# Interface mutations in a minibinder against a RelE/ParE family toxin

The target was a type II toxin-antitoxin system RelE/ParE family toxin from Bacteroidales.

Target sequence: MKVFIDKDVHASIEDFYDIALSIHRALDEQTVINKVNRLYEAMEALGHYARIYPLARLKKEWIEKEYREFICEDFHFAYQIYTLPDGQEIVRIHDACHSLIYHE

Starting binder sequence: NKAFIEQDLKLLEILLKAAAKNDGKAKEMAEELYELYVTGKISYYEFQKRATEILLYIFKNGSPEMRKEFKELVNKLQ

Predicted starting complex, target first:
Amino acid sequence: MKVFIDKDVHASIEDFYDIALSIHRALDEQTVINKVNRLYEAMEALGHYARIYPLARLKKEWIEKEYREFICEDFHFAYQIYTLPDGQEIVRIHDACHSLIYHE
Amino acid sequence: NKAFIEQDLKLLEILLKAAAKNDGKAKEMAEELYELYVTGKISYYEFQKRATEILLYIFKNGSPEMRKEFKELVNKLQ
């Protein structure tokens, strides 16, 4: 399946690590680059096995929207599978939230 | 919730079936994850994170046949 990533997902990842780099003396840019690369690898790979993850279980907004959820590098991702008019299936990743700010 | 546990065990079953074919490292990772989760030693969120690591390992390092079989197993999910 082709994977589409909403703009807010990119922003959530970027904003979190911008703040983390500004406040954590032990965190360096290379470590962040490596973590971010793993996040994008996981998002790109999702199209191969999007049905394997369950519906969201904790975040109220994601439960109400019936999003599926997966976790990588302490980020939680909300996504769903959609069928286009021609019958082709796609994955859309709607939202992302770090575990430290995820709990609701 | 029993329904959530059943869903989690389906994921583990798919990982174990895919790993058993030709990748000893993926098999070891999946067996360890099963043991830790079933005995209550890790949370659901730690289980999900480690399951994703095994999935990525399979798609980075698995044979074309292993990837194809894995995709077929996943596509049978509802």
């Amino acid at each position: 399946m082709k994977v589409f990533i909403d703009k807010d997902v990119h922003a959530s990842i970027e904003d979190f690590y911008d703040i983390a780099l500004s406040i954590h003396r032990a965190l360096d840019e290379q470590t962040v680059i490596n973590k971010v690369n793993r996040l994008y690898e996981a998002m790109e790979a999702l199209g191969h096995y999007a049905r394997i993850y369950p519906l969201a279980r904790l975040k109220k907004e994601w439960i109400e929207k019936e999003y599926r959820e997966f976790i990588c590098e302490d980020f939680h991702f909300a996504y769903q599978i959609y069928t286009l008019p021609d019958g082709q299936e796609i994955v859309r990743i709607h939202d992302a939230c770090h575990s430290l700010i995820y709990h609701e | 919730n029993k329904a959530f546990i059943e869903q989690d065990l389906k994921l583990l079953e798919i990982l174990l079936k895919a790993a058993a074919k030709n990748d000893g490292k993926a098999k070891e990772m999946a067996e360890e994850l099963y043991e830790l989760y079933v005995t209550g030693k890790i949370s659901y969120y730690e289980f999900q994170k480690r399951a994703t690591e095994i999935l990525l390992y399979i798609f980075k390092n698995g044979s074309p046949e292993m990837r194809k079989e894995f995709k077929e197993l996943v596509n049978k999910l509802q």

All structures and outcomes here were computed predictions rather than measurements.

## Candidate 1: N75D

Following N75D, the target was predicted to be bound about as well as by the starting design. On binder helix 4, N75 had only grazed target R51, and the aspartate made no lasting contact despite its complementary charge. Elsewhere, binder Y45 traded target L58 and Y102 for S99, and binder Q48 picked up target F70, with no net benefit. The starting design stayed in place.

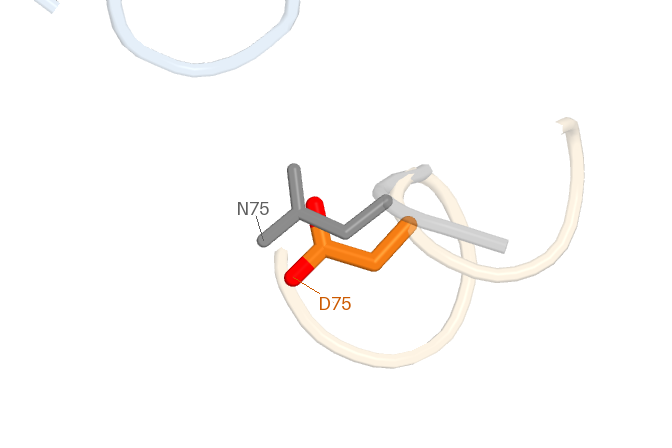
Close-up of N75D, with the old side chain gray and the new one orange; target residues, blue in close-ups, are too distant to appear here. In every panel, a dashed line is a polar contact in that particular model; only those that persist from model to model count as bonds in the text.

## Candidate 2: T52W

With T52W applied, predicted binding to the target was reduced. T52, on binder helix 3, had hydrogen bonded to target Y53 and to the backbone of target I71. The variant could not be placed reliably, so its contacts were unknown. Presumably the large indole did not fit a spot where a small hydroxyl had reached both partners. The threonine was retained.

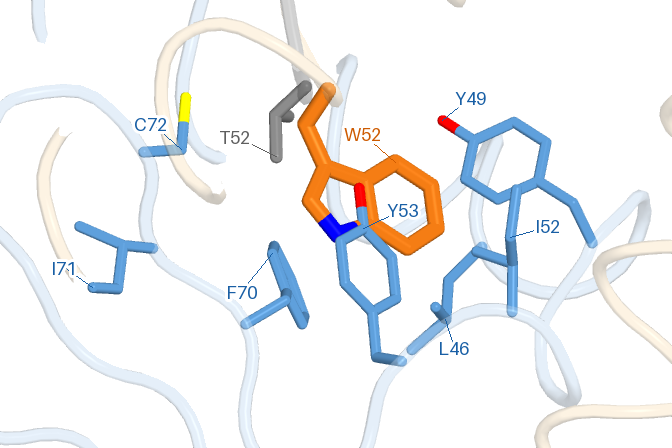
T52W laid onto the earlier design's pose, among target residues including Y49, I52, Y53, I71 and C72.

## Candidate 3: K71S

Let's talk about K71S. It left predicted binding essentially unchanged. The lysine on binder helix 4 had rested against target H48, whereas the serine hydrogen bonded to that residue's backbone. Binder Y45 also lost contact with target Y102, and binder F70 with target I52. Either these changes balanced or none mattered much, and the mutation was not carried forward.

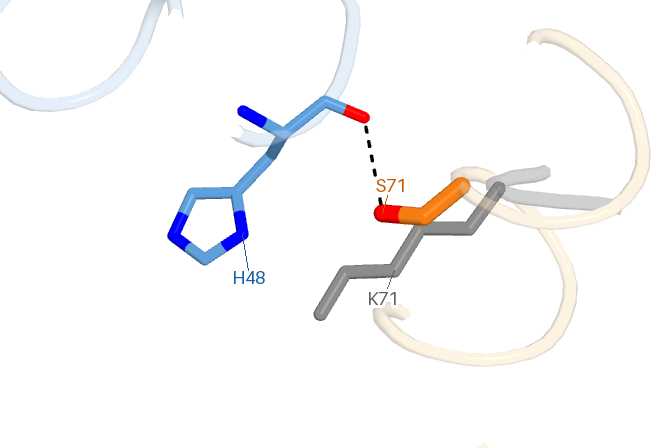
Close-up of K71S with target H48.

## Candidate 4: L11Q

Flag on L11Q: a large predicted affinity gain. Both leucine and glutamine packed against target I52 from binder helix 1, so the direct contact did not explain the result. Farther off, binder Y45 gained a hydrogen bond to target D74 and contact with target S99 while leaving target L58 and Y102. Binder L56 also reached target E41.

Glutamine can pack through its methylene groups while offering a polar tip to water, which may have let the helices settle more favorably. This candidate became the best design so far.

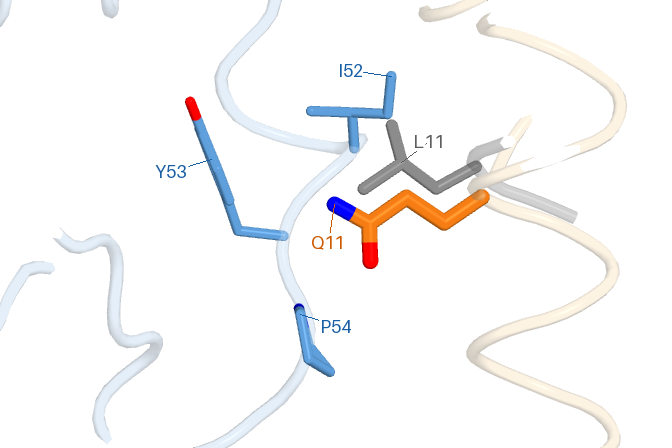
Close-up of L11Q with target I52, Y53 and P54.

## Candidate 5: I14K

Following I14K, the target was expected to be bound far worse than by the best design so far. I14, on binder helix 1, had made a hydrophobic contact with target I52, and the lysine variant gave no trustworthy binding arrangement. A charge is costly in nonpolar surroundings, and it may have disturbed either the interface or the packing of the binder's own helices. The mutation was dropped.

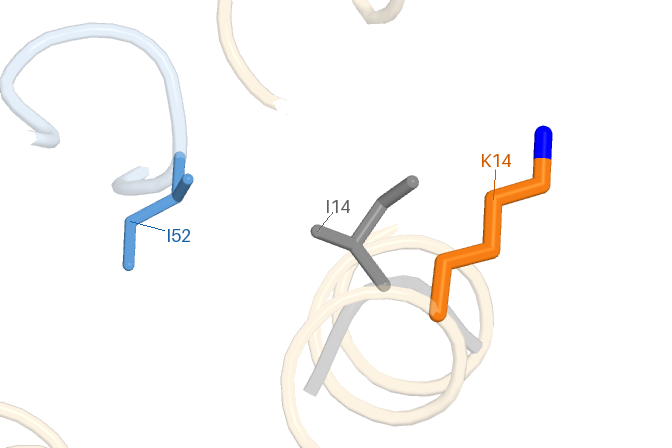
Close-up of I14K with target I52.

## Candidate 6: Q7F

With Q7F applied, modelled binding to the target was enhanced. Q7, on binder helix 1, had hydrogen bonded to target R57. Phenylalanine gave up that bond and lay against target I52, Y53 and P54. Binder Y44 also gained packing with target P54 and L58, and binder Q48 with target P54.

Covering this largely nonpolar patch with a ring was probably worth more than a hydrogen bond that had to compete with water. Q7F was carried forward alongside L11Q.

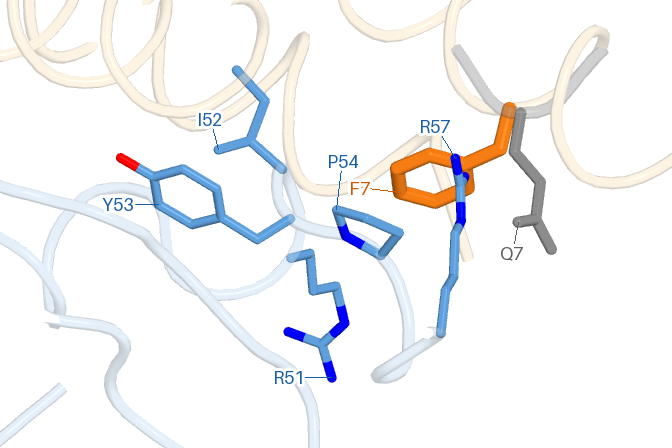
Close-up of Q7F with target R51, I52, Y53, P54 and R57.

## Candidate 7: T52Y

Let's talk about T52Y. It badly hurt predicted binding. In the best design so far, binder T52 packed against target C72 as well as hydrogen bonding to target Y53 and the I71 backbone. No dependable pose emerged with tyrosine.

Tyrosine has a hydroxyl too, but holds it much farther from the main chain. Taken together with T52W, this suggested a site with little room for an aromatic ring. The threonine stayed.

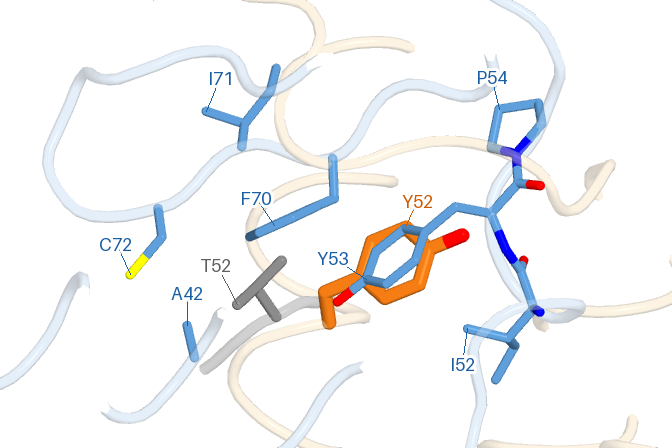
T52Y laid onto the earlier design's pose, among target residues including I52, Y53, P54, I71 and C72.

## Candidate 8: F4D

Flag on F4D: no appreciable change in computed affinity. Near the start of binder helix 1, F4 had packed against target R57 and hydrogen bonded to it through its own backbone. Aspartate kept the packing and formed a salt bridge in place of that bond, while binder Y44 lost contact with target P54. The new charge pair apparently just made up for what was lost, and F4 was kept.

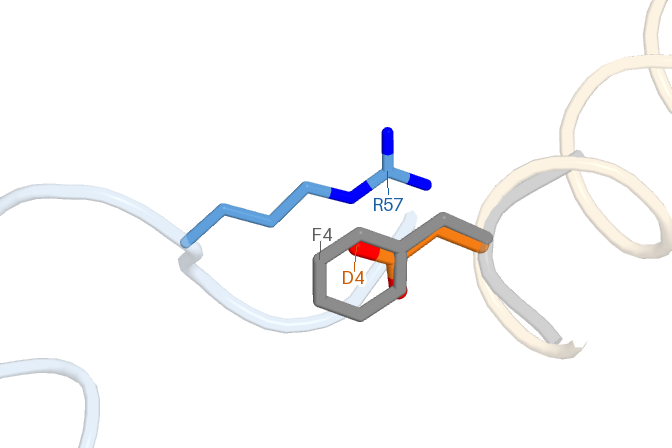
Close-up of F4D with target R57.

## Candidate 9: F4E

Following F4E, the target was predicted to be bound about as well as by the best design so far. Glutamate preserved both the packing and the backbone hydrogen bond to target R57, without forming a salt bridge. A main-chain bond needs no particular side chain, and glutamate's methylenes can lie along an arginine, so the ring seemed dispensable. The mutation was not adopted.

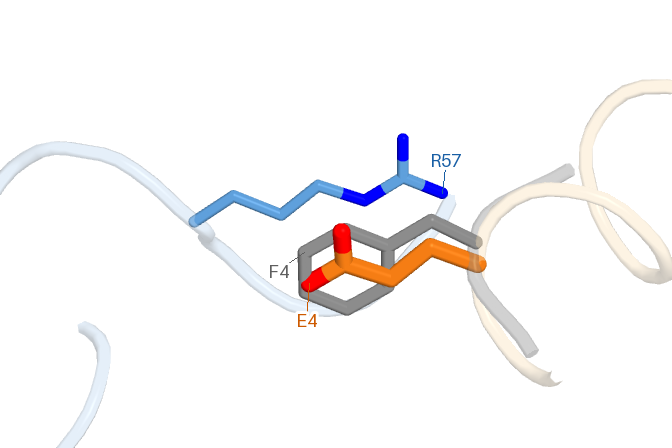
Close-up of F4E with target R57.

## Candidate 10: K60H

With K60H applied, predicted binding to the target was maintained. K60, on binder helix 3, had packed against target E41 and formed a salt bridge with it. Histidine kept the packing and offered a hydrogen bond instead. This suggested that a full positive charge was unnecessary opposite that glutamate, or that the pairing contributed little. The lysine remained.

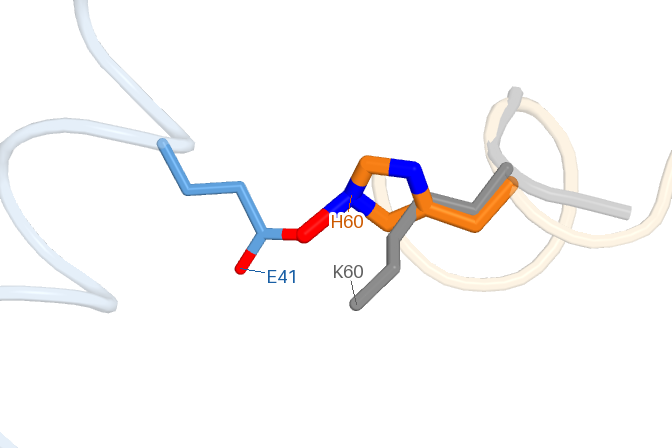
Close-up of K60H with target E41.

## Candidate 11: F59N

Let's talk about F59N. It helped predicted binding to the target. The phenylalanine on binder helix 3 had leaned on target H48, whereas asparagine packed against target Y49 and hydrogen bonded to it. Binder L15 gained contact with target I52, and binder Y44 gained a hydrogen bond to target E69. Packing was lost between binder Y44 and target P54, and between binder K60 and target E41.

A compact amide may have suited the tyrosine, which offers both a ring and a polar group, although the shifts elsewhere could also have contributed. F59N joined Q7F+L11Q in the best design so far.

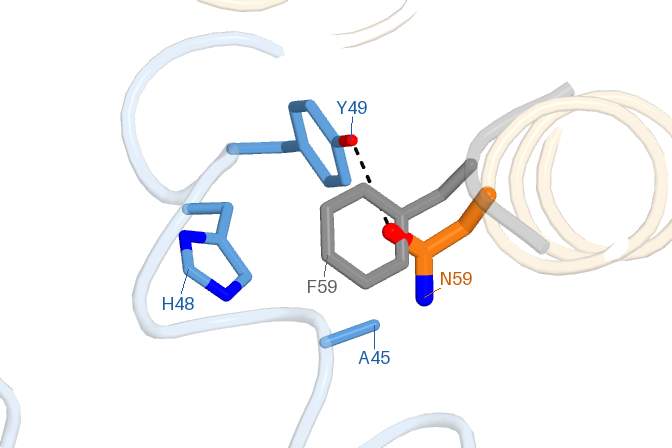
Close-up of F59N with target A45, H48 and Y49.

## Candidate 12: Y45E

Flag on Y45E: predicted affinity stayed about level. Y45, on binder helix 3, had contacted target I71, D74, H76 and S99, with a hydrogen bond to D74. Glutamate packed against target L58, I71 and H76 and hydrogen bonded to H76 instead. With both an acid and a histidine available, this part of the target seemed able to partner quite different side chains. The tyrosine was kept.

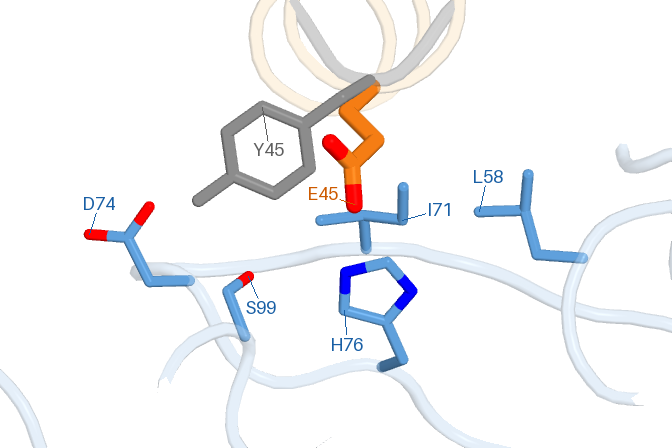
Close-up of Y45E with target L58, I71, D74, H76 and S99.

## Candidate 13: F4W

Following F4W, modelled binding was on a par with the best design so far. Tryptophan retained phenylalanine's packing and backbone hydrogen bond to target R57, while target I52 gained contact with binder Q11 and lost it with binder L55. Since acids and a larger aromatic had all fared alike, side-chain identity appeared to matter little at binder position 4. The design was left as it was.

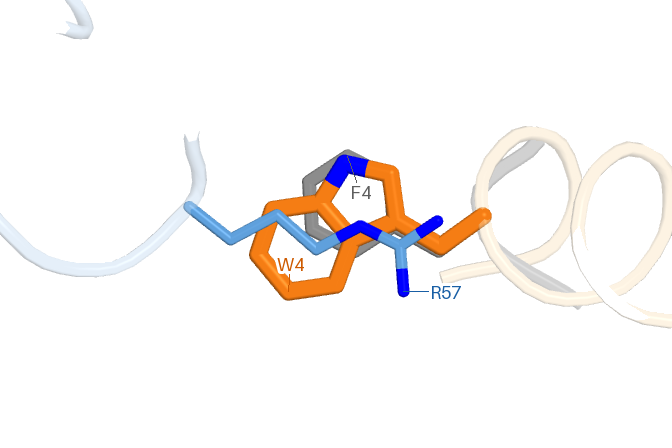
Close-up of F4W with target R57.

## Candidate 14: V74G

With V74G applied, predicted binding to the target was sharply reduced. V74, on binder helix 4, had nestled against target Y49, R51 and I52. Glycine only brushed R51 and I52, and binder L77 also lost its contact with target R51.

Removing the branched side chain probably left a gap over this patch. Glycine also favors helices poorly, so the end of the binder may have loosened. The valine was retained.

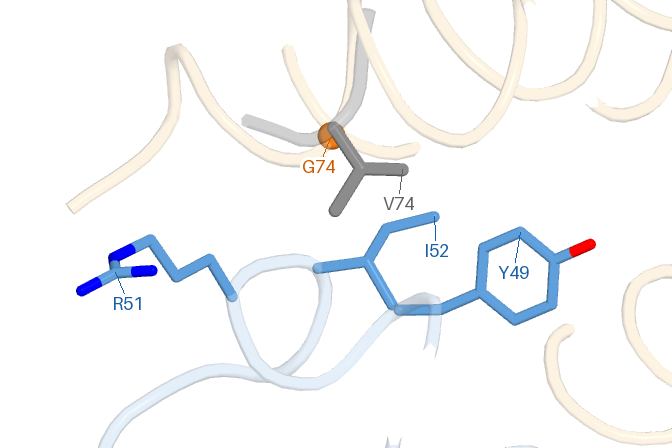
Close-up of V74G with target Y49, R51 and I52.

## Candidate 15: D8Q

Let's talk about D8Q. It weakened computed binding to the target. D8, on binder helix 1, had formed a salt bridge with target R57, and neutral glutamine found no stable partner. Binder F4 also lost its backbone hydrogen bond to that arginine, although it gained packing with target P54. The aspartate may therefore have both attracted the arginine and held it in position for other contacts. The mutation was set aside.

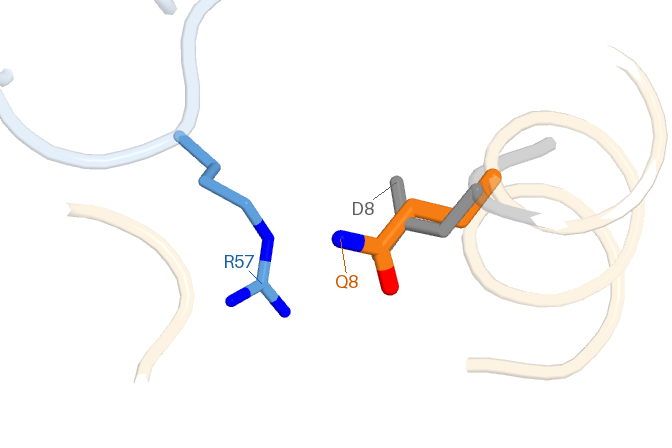
Close-up of D8Q with target R57.

## Candidate 16: I14F

Flag on I14F: a large predicted affinity loss. Binder I14 only skimmed target I52 in the best design so far, and phenylalanine made no persistent target contact. Binder Y44 lost its hydrogen bond to target E69, binder F70 left target I52, and binder L77 left target R51, although binder Q11 gained contact with target I52.

These scattered losses suggested that the bulkier ring had shifted the binder's helices. As with I14K, the result fitted a role for isoleucine in supporting the binding face, and I14 stayed.

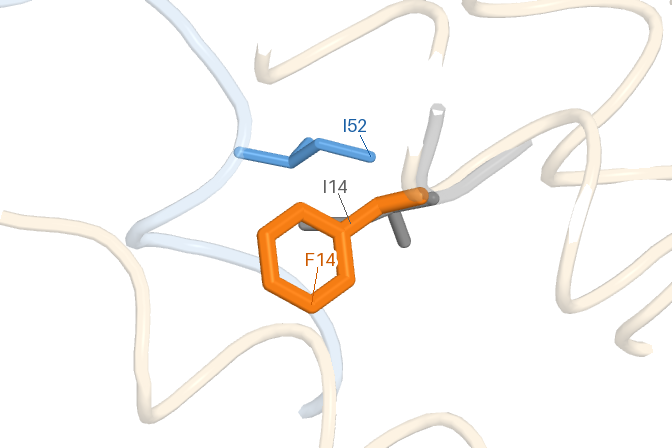
Close-up of I14F with target I52.

## Candidate 17: R67W

Following R67W, the target was expected to be bound about as well as by the best design so far. R67, on binder helix 4, had hardly reached target Y49, whereas tryptophan packed against both H48 and Y49 of the target. However, binder N59 lost its hydrogen bond and packing with that same tyrosine. The indole seemingly displaced one useful interaction with another, and it was not carried forward.

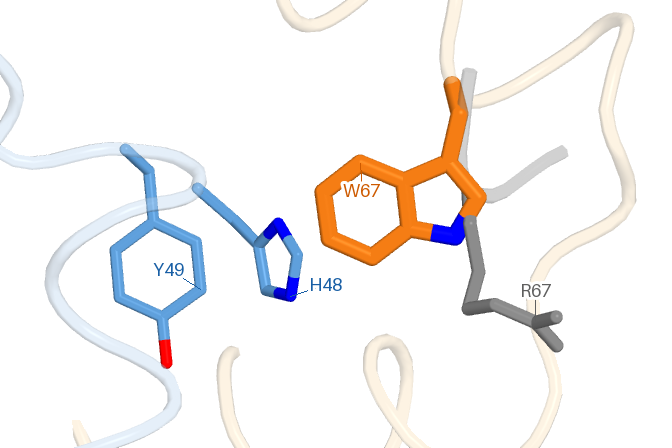
Close-up of R67W with target H48 and Y49.

## The final design and what this target wants

The best design overall was Q7F+L11Q+F59N, which was predicted to bind far better than the starting design.

Final binder sequence: NKAFIEFDLKQLEILLKAAAKNDGKAKEMAEELYELYVTGKISYYEFQKRATEILLYINKNGSPEMRKEFKELVNKLQ

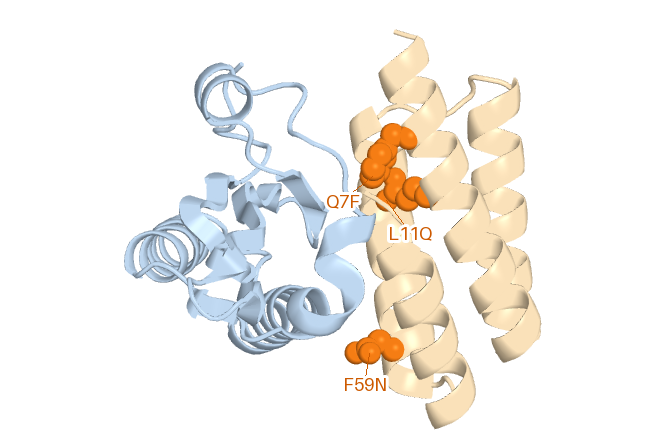
The whole final complex, with the target pale blue, the binder pale orange and the side chains of Q7F+L11Q+F59N as orange spheres.

The predictions favored nonpolar cover over target Y49, I52, Y53 and P54, supplied by binder F7, L15, L55, F70, V74 and L77. Within that group, the mutations supported an aromatic ring at position 7 and a hydrophobic side chain such as valine at 74. More hydrophobicity did not always help, since glutamine was strongly preferred to leucine at binder position 11, and asparagine was preferred to phenylalanine at 59.

The favored polar anchors were a small hydroxyl-bearing residue at binder position 52, reaching target Y53 and the I71 backbone, and an acid at binder position 8, opposite target R57. Binder Y44, Q48, K49 and L56 also lined the interface, but their preferences went untested. Binder positions 4, 45, 60, 67, 71 and 75 tolerated the substitutions tried without benefiting from them.

On the binder, the predictions argued against large aromatics at 52, glycine at 74, loss of the negative charge at 8, and lysine or phenylalanine in place of I14, even though that isoleucine made little direct contact with the target.